The target is a bacterial protein containing a UPF0033 domain, and the binder is a nanobody.

Target sequence: MVWNSDSHYSNTSSGNNATGHDLECDLRGLRCPMNWVRAKVWLETLPAGSVVRLRLDDARGARELPRAAEAEGYAVLDVVHDAKANEWQILLEK

Starting nanobody: QVQLQESGGGLVQSGGSLRLSCAASRNALRIYLMGWYRQAPGNQRELVASITSRGRITYVDSVKGRFTISRDIAENTVYLQMNSLNPEDTAVYYCKGLVRGDSTIDFYWGKGTQVTVSS

Co-folded model of the target and the binder:
């Protein structure tokens, strides 16, 4: 029987992109600071050099998360606001 | 939508070389990551090599020293030079990119190119 980490298929990615899965994290529905808390836990599972996409719908989170990420040593590659989808996309390199 | 197009696959004898290319369509406004993956029959698709917009390069151990990833930023093209090929390198090779298009950033895959290495 394969329960295969029930807690992981809700939207958590594995820390290894060896199989080609997209490295992204959906943080919509979370407010600051919980969106960063969730993101940080996930990012810590990833190898150095990983390039990832974060999705947010919290405007404060979209301003604060890039600052928090830079403070932790991540490179912020881009912050894009998709007004039609009512979300921000943040690109990081670990 | 952004498209990635692989080329350069084919049949080659063991010990030979091939050079794969992956061109992003011109509506690719910014490329954050490009990589090569391969899938042999019955196996999962695996990372072969990747390069980030900041120039960080990663190889899987089985290809280190034999394969070289490089890019031409002006042409939005990434290359994989494959030397000292052996039959275990036989697979469909896919290009994958994390790319900014017109309105969003997303992951894109090419359709794949077959590489066959005969013994």
């Amino acid at each position: 029987m394969v329960w295969n980490s029930d807690s992981h298929y809700s939207n958590t990615s594995s820390g290894n992109n060896a199989t080609g899965h997209d490295l992204e994290c959906d943080l919509r529905g979370l407010r600051c600071p919980m969106n960063w808390v969730r993101a940080k836990v996930w990012l810590e599972t990833l190898p150095a050099g990983s390039v990832v996409r974060l999705r947010l719908d919290d405007a404060r989170g979209a301003r604060e998360l890039p600052r928090a990420a830079e403070a932790e040593g991540y490179a912020v590659l881009d912050v894009v606001h998709d007004a039609k989808a009512n979300e921000w996309q943040i690109l990081l390199e670990k | 939508q952004v498209q990635l197009q692989e080329s350069g696959g084919g049949l080659v004898q063991s010990g030979g070389s091939l050079r794969l290319s992956c061109a992003a369509s011109r509506n690719a406004l910014r490329i954050y990551l490009m990589g090569w993956y391969r899938q042999a029959p019955g196996n999962q698709r695996e990372l072969v090599a990747s390069i980030t917009s900041r120039g960080r390069i990663t190889y899987v151990d089985s290809v280190k020293g034999r394969f070289t990833i490089s890019r031409d930023i002006a042409e939005n093209t990434v290359y994989l030079q494959m030397n000292s090929l052996n039959p275990e390198d036989t697979a469909v090779y896919y290009c994958k990119g994390l790319v900014r298009g017109d309105s969003t950033i997303d992951f894109y895959w090419g359709k794949g190119t077959q590489v066959t290495v005969s013994s």

The site combines a strand surface, where the target's V51, L77, V80 and L91 lie among the charged E24, R53, D78 and E93, with a helix and loop spanning N17 to D22. Numbering is sequential along each chain, not by an antibody scheme. Every structure and effect described here comes from comparing computer predictions, and none is measured.

The first step makes Y32L in CDR1 and K96M in CDR3, and predicted affinity falls sharply. In the starting design, Y32 lies against the target's L77, D78 and L91 and hydrogen-bonds to D78, while K96 pairs with D22 and bonds to the backbone of G20 and H21. Neither replacement can make those polar bonds, and no reliable pose emerges.

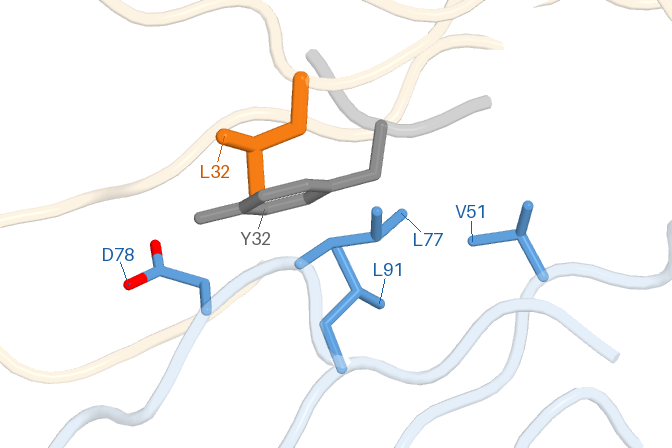
Y32L near target L77, D78 and L91, with the old side chain gray, the new one orange and target residues blue. Here and below, any dashes link polar atoms that lie close in one sampled model; only those that persist from model to model count as bonds in the text.

K96Y with D106Q, both in CDR3, is predicted to bind far more weakly. The charges that paired with the target's D22 and R53 are both gone, and the model cannot place the binder with confidence.

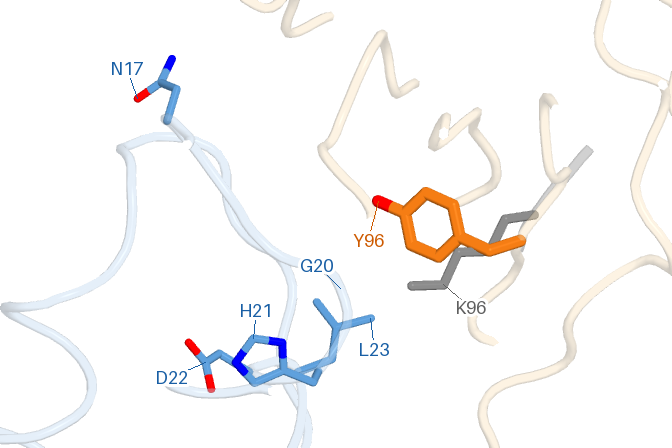
K96Y beside target G20, H21 and D22.

The CDR3 mutations V99A, I105V and F107W come out ahead in the prediction. Tryptophan keeps phenylalanine's packing on the target's D22, L23 and E24 and adds a hydrogen bond to E24, plausibly through its ring NH. V105 preserves the backbone bonds to R53 and Q89 and now packs against R53 as well as V80 and L91. Position 99 makes no lasting contact. All three are carried forward.

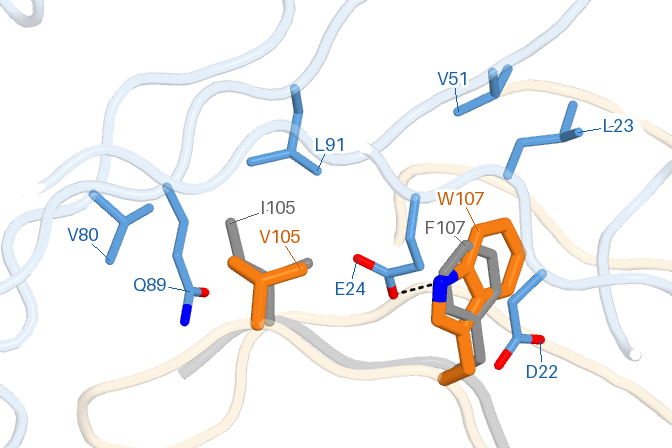
I105V and F107W with target D22, L23, E24, V80 and L91.

Next come R56T in CDR2 and G101A, T104V and D106N in CDR3, which the calculation favors. By now the binder's D106 sits near the target's E24, so neutral asparagine may relieve a repulsion. T56 replaces a salt bridge to E93 with a hydrogen bond, V104 gives up bonds to D82 and Q89, and A101 has no persistent contact. No single mutation can be credited, and all four join the best design so far.

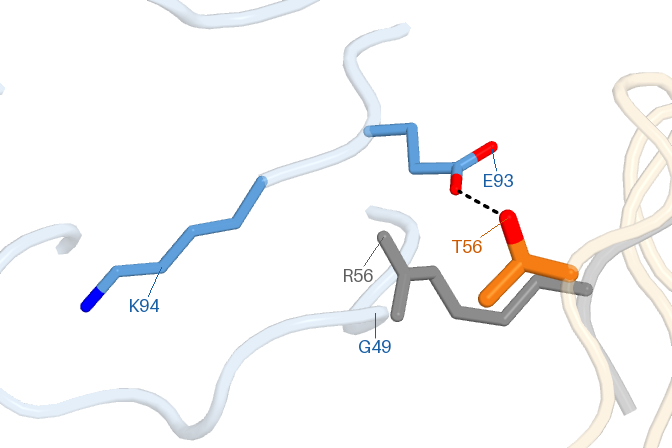
R56T near target G49 and E93.

With S103Y and V105Y in CDR3, the design falls far behind in the prediction. The tyrosines gain contacts with the target's D82 and D78, respectively, but the binder shifts. Its Y32 loses hold of D78, and its R30 loses a bond to the L77 backbone. The added bulk may displace more useful contacts than it creates.

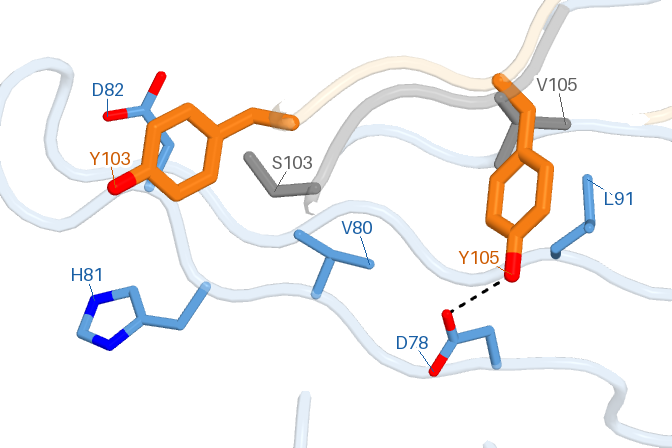
V105Y and S103Y near target D78, V80 and D82, with the old binder laid onto the new pose.

R30K, Y32N and L33K in CDR1, together with R54G in CDR2, are expected to hurt badly. No dependable pose remains. R30 and Y32 had held the target's L77 and D78, L33 had covered V51, and R54 had lain across A75 and L77 while pairing with E93. Much of the grip on the strands changes at once.

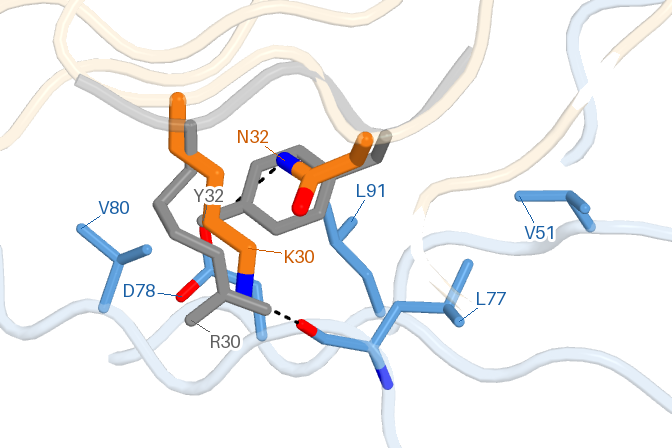
Y32N and R30K beside target L77, D78 and L91.

The combination R54D, L98A, R100D and N106G is strongly disfavored by the calculation. The binder's R54 and R100 had formed salt bridges with E93 and D78, so aspartates would probably be repelled there. Alanine also shortens the side chain that reached the target's L91, whereas N106 had only grazed R53. The pose becomes uncertain.

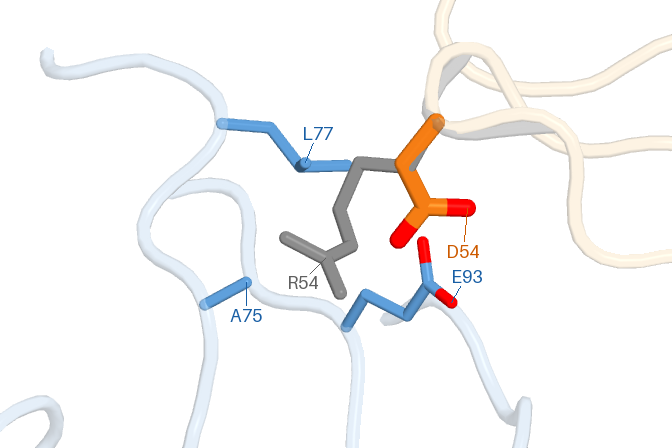
R54D near target A75, L77 and E93, with the variant laid onto the earlier pose.

I31V, L33A, T56R and W107F leave predicted affinity about the same. Alanine at 33 still meets the target's V51, R56 restores the salt bridge to E93, and F107 packs on D22, L23, E24 and R53. Position 31 remains without a regular partner. Since two mutations undo earlier ones, those positions seem tolerant, though effects could cancel. The best design so far stays.

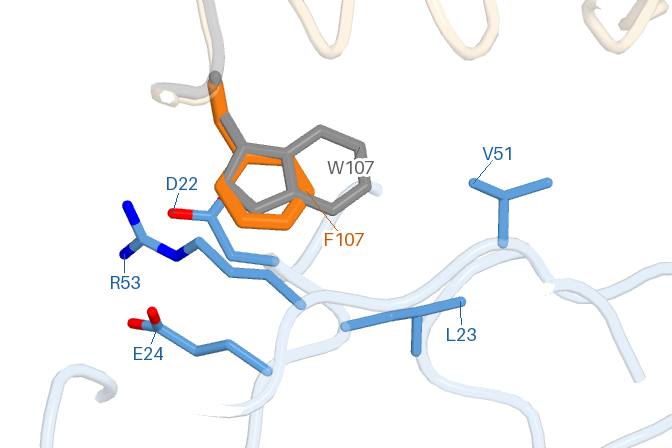
W107F among target D22, L23, E24 and R53.

After R30Y, T52N and V104N, predicted affinity drops steeply. Y30 loses both the salt bridge to the target's D78 and the bond to the L77 backbone. In CDR2, N52 still bonds to E93 but no longer packs against it, while N104 gains a bond to Q89. Losing the arginine is a plausible cause, though it is not tested alone.

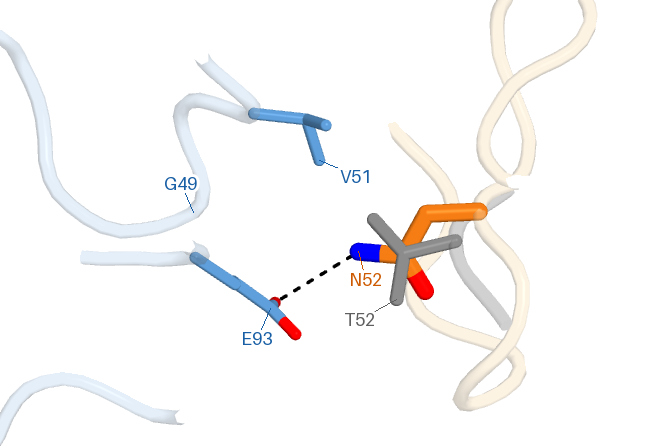
T52N beside target V51 and E93.

The step combining S53N, L98Q and V104G comes out far behind in the prediction. The binder's S53 and V104 had only brushed the target, but L98 had rested on L91, a greasy neighbor less suited to polar glutamine. Glycine may also loosen CDR3. Without a trustworthy pose, both ideas are tentative.

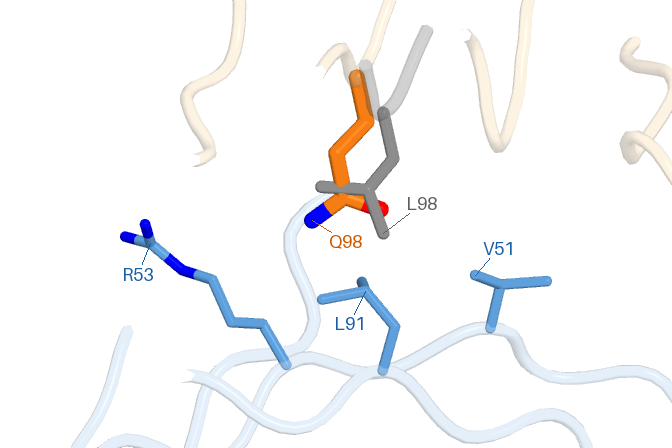
L98Q near target V51, R53 and L91.

A variant with L29S and L33F in CDR1 is predicted to bind more tightly. The larger F33 keeps the contact with the target's V51 and also reaches N17, linking the strands to the helix. Position 29 has no consistent contact before or after, so the ring is the more visible explanation, although serine could act indirectly. Both mutations are kept.

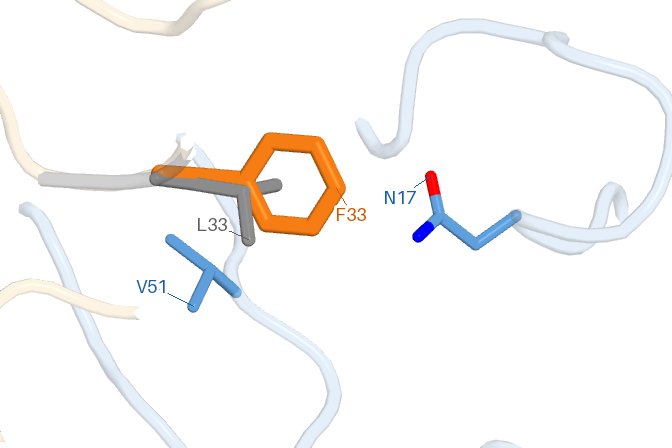
L33F with target N17 and V51.

R30Q, Y32S and R100K are heavily disfavored by the calculation. K100 retains the salt bridge to the target's D78 and the packing on V80. Q30, however, scarcely reaches D78, and S32 keeps only L77, losing D78 and L91. This points toward the CDR1 mutations as the likelier cost.

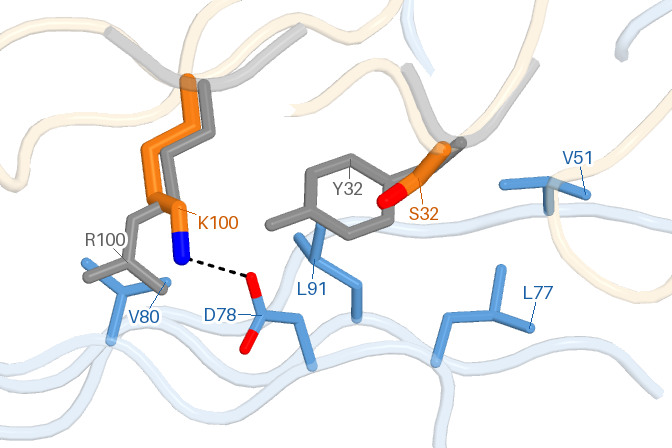
Y32S and R100K around target L77, D78, V80 and L91.

For Y32F, S50N, T52R and K96P, the prediction is much weaker binding. Phenylalanine lacks the hydroxyl that bonded to the target's D78, proline cannot pair with D22, and arginine may crowd the spot where T52 met V51 and E93. S50 had no stable contact. The model settles on no credible pose.

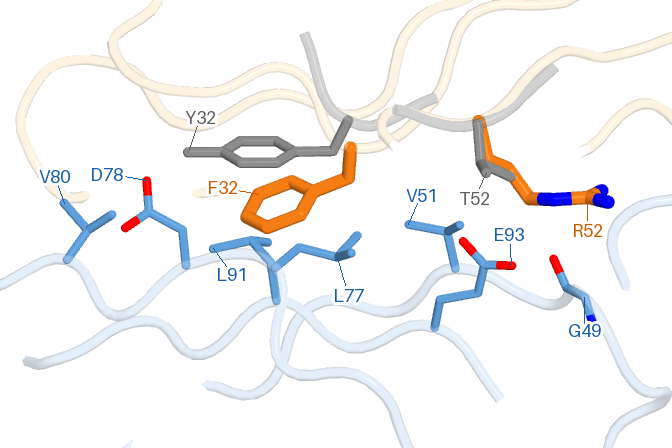
Y32F and T52R near target V51, D78 and E93, with the variant laid onto the earlier pose.

L98Y and R100G in CDR3 are expected to hurt considerably. Tyrosine reaches the target's V51 as well as L91, but glycine abandons D78 and V80. The pose shifts, and although the binder's W107 gains bonds to H21 and D22, its F33 and framework Y37 lose contacts around N17 and G20.

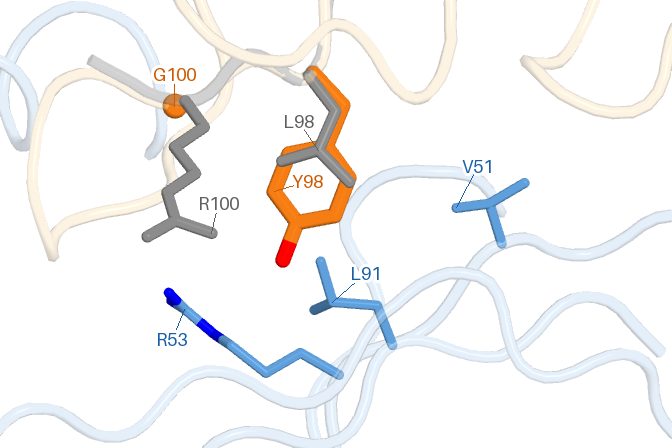
L98Y and R100G with target V51, R53 and L91, the old binder laid onto the new pose.

Making Y32R, S50N and K96S lowers predicted affinity greatly. Arginine could in principle pair with the target's D78, but it lacks the ring that covered L77 and L91, and serine cannot replace lysine's charge beside D22. No convincing pose is found.

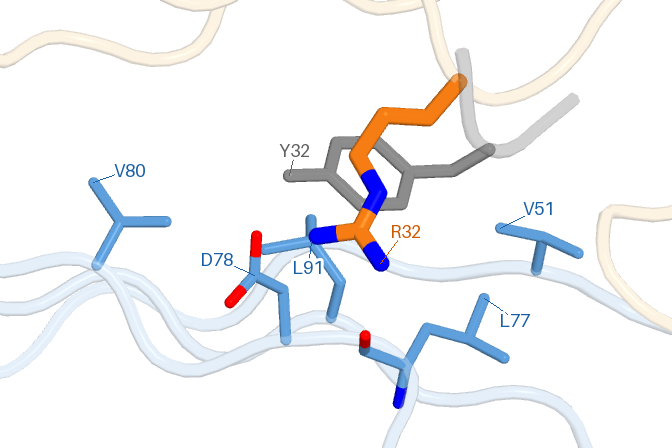
Y32R near target L77, D78 and L91, with the variant laid onto the earlier pose.

K96S, L98K and W107K put the design far behind in the prediction. Besides removing the salt bridge to the target's D22, they put charges where leucine packed on L91 and tryptophan on D22 and E24. Adding positive charge near an acidic patch is apparently not enough, and the placement is unreliable.

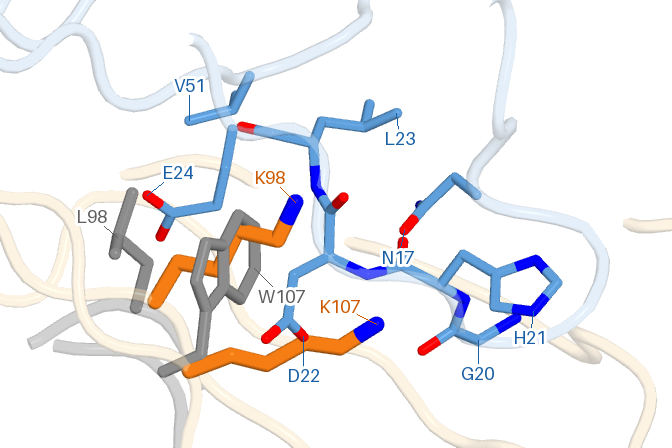
W107K and L98K near target D22, E24 and V51, with the variant laid onto the earlier pose.

The set T52G, K96S, V104L and W107I is predicted to bind far more weakly. The binder adopts a different pose, in which G52 has left the target's V51 and E93 and S96 merely grazes L23. I107 packs on L23 and E24 without a hydrogen bond, and L104's new packing on D82 does not appear to compensate.

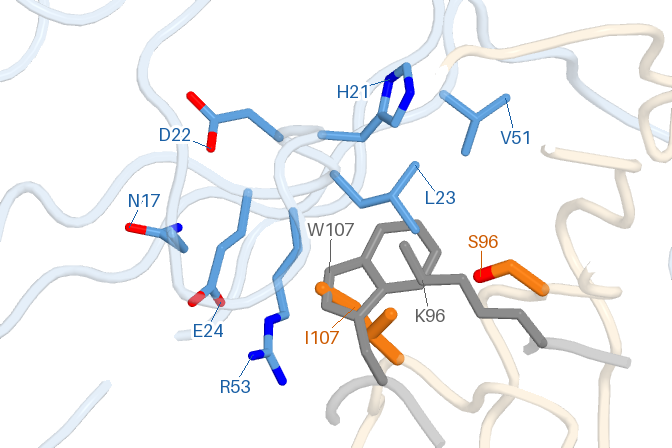
W107I and K96S beside target H21, D22, L23 and E24.

The best design overall carries L29S, L33F, R56T, V99A, G101A, T104V, I105V, D106N and F107W. It is predicted to bind far more tightly than the start, with a confidently modelled interface.

Final nanobody: QVQLQESGGGLVQSGGSLRLSCAASRNASRIYFMGWYRQAPGNQRELVASITSRGTITYVDSVKGRFTISRDIAENTVYLQMNSLNPEDTAVYYCKGLARADSVVNWYWGKGTQVTVSS

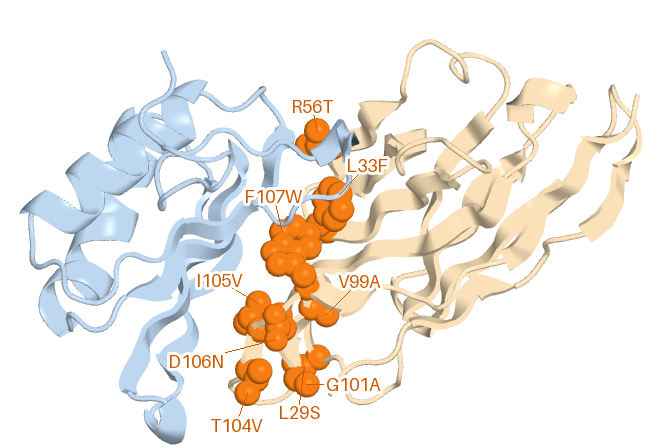
The final complex, with the target pale blue, the binder pale orange and side chains that differ from the start as orange spheres.

The predictions favor a binder that meets this target's acids with positive charges: R30 and R100 at D78, R54 at E93, and K96 at D22. They favor Y32, which combines packing on L77 and L91 with a bond to D78, and the compact, polar T52 at V51 and E93. Moderate hydrophobic side chains at 98 and 105 suit the target's L91 and V80, while aromatic rings suit 33, between N17 and V51, and 107, against D22 and E24. The binder's framework Y37, L47 and W109 hold the region from N17 to G20, though none was varied.

Position 56 appears to accept threonine or arginine, and a neutral residue at 106 fits beside the target's E24. The calculations argue against placing acids opposite acids, stripping the charges at 30, 96 or 100, replacing Y32, or adding bulk that shifts the pose. Because every step combines mutations, each single-position preference remains an inference.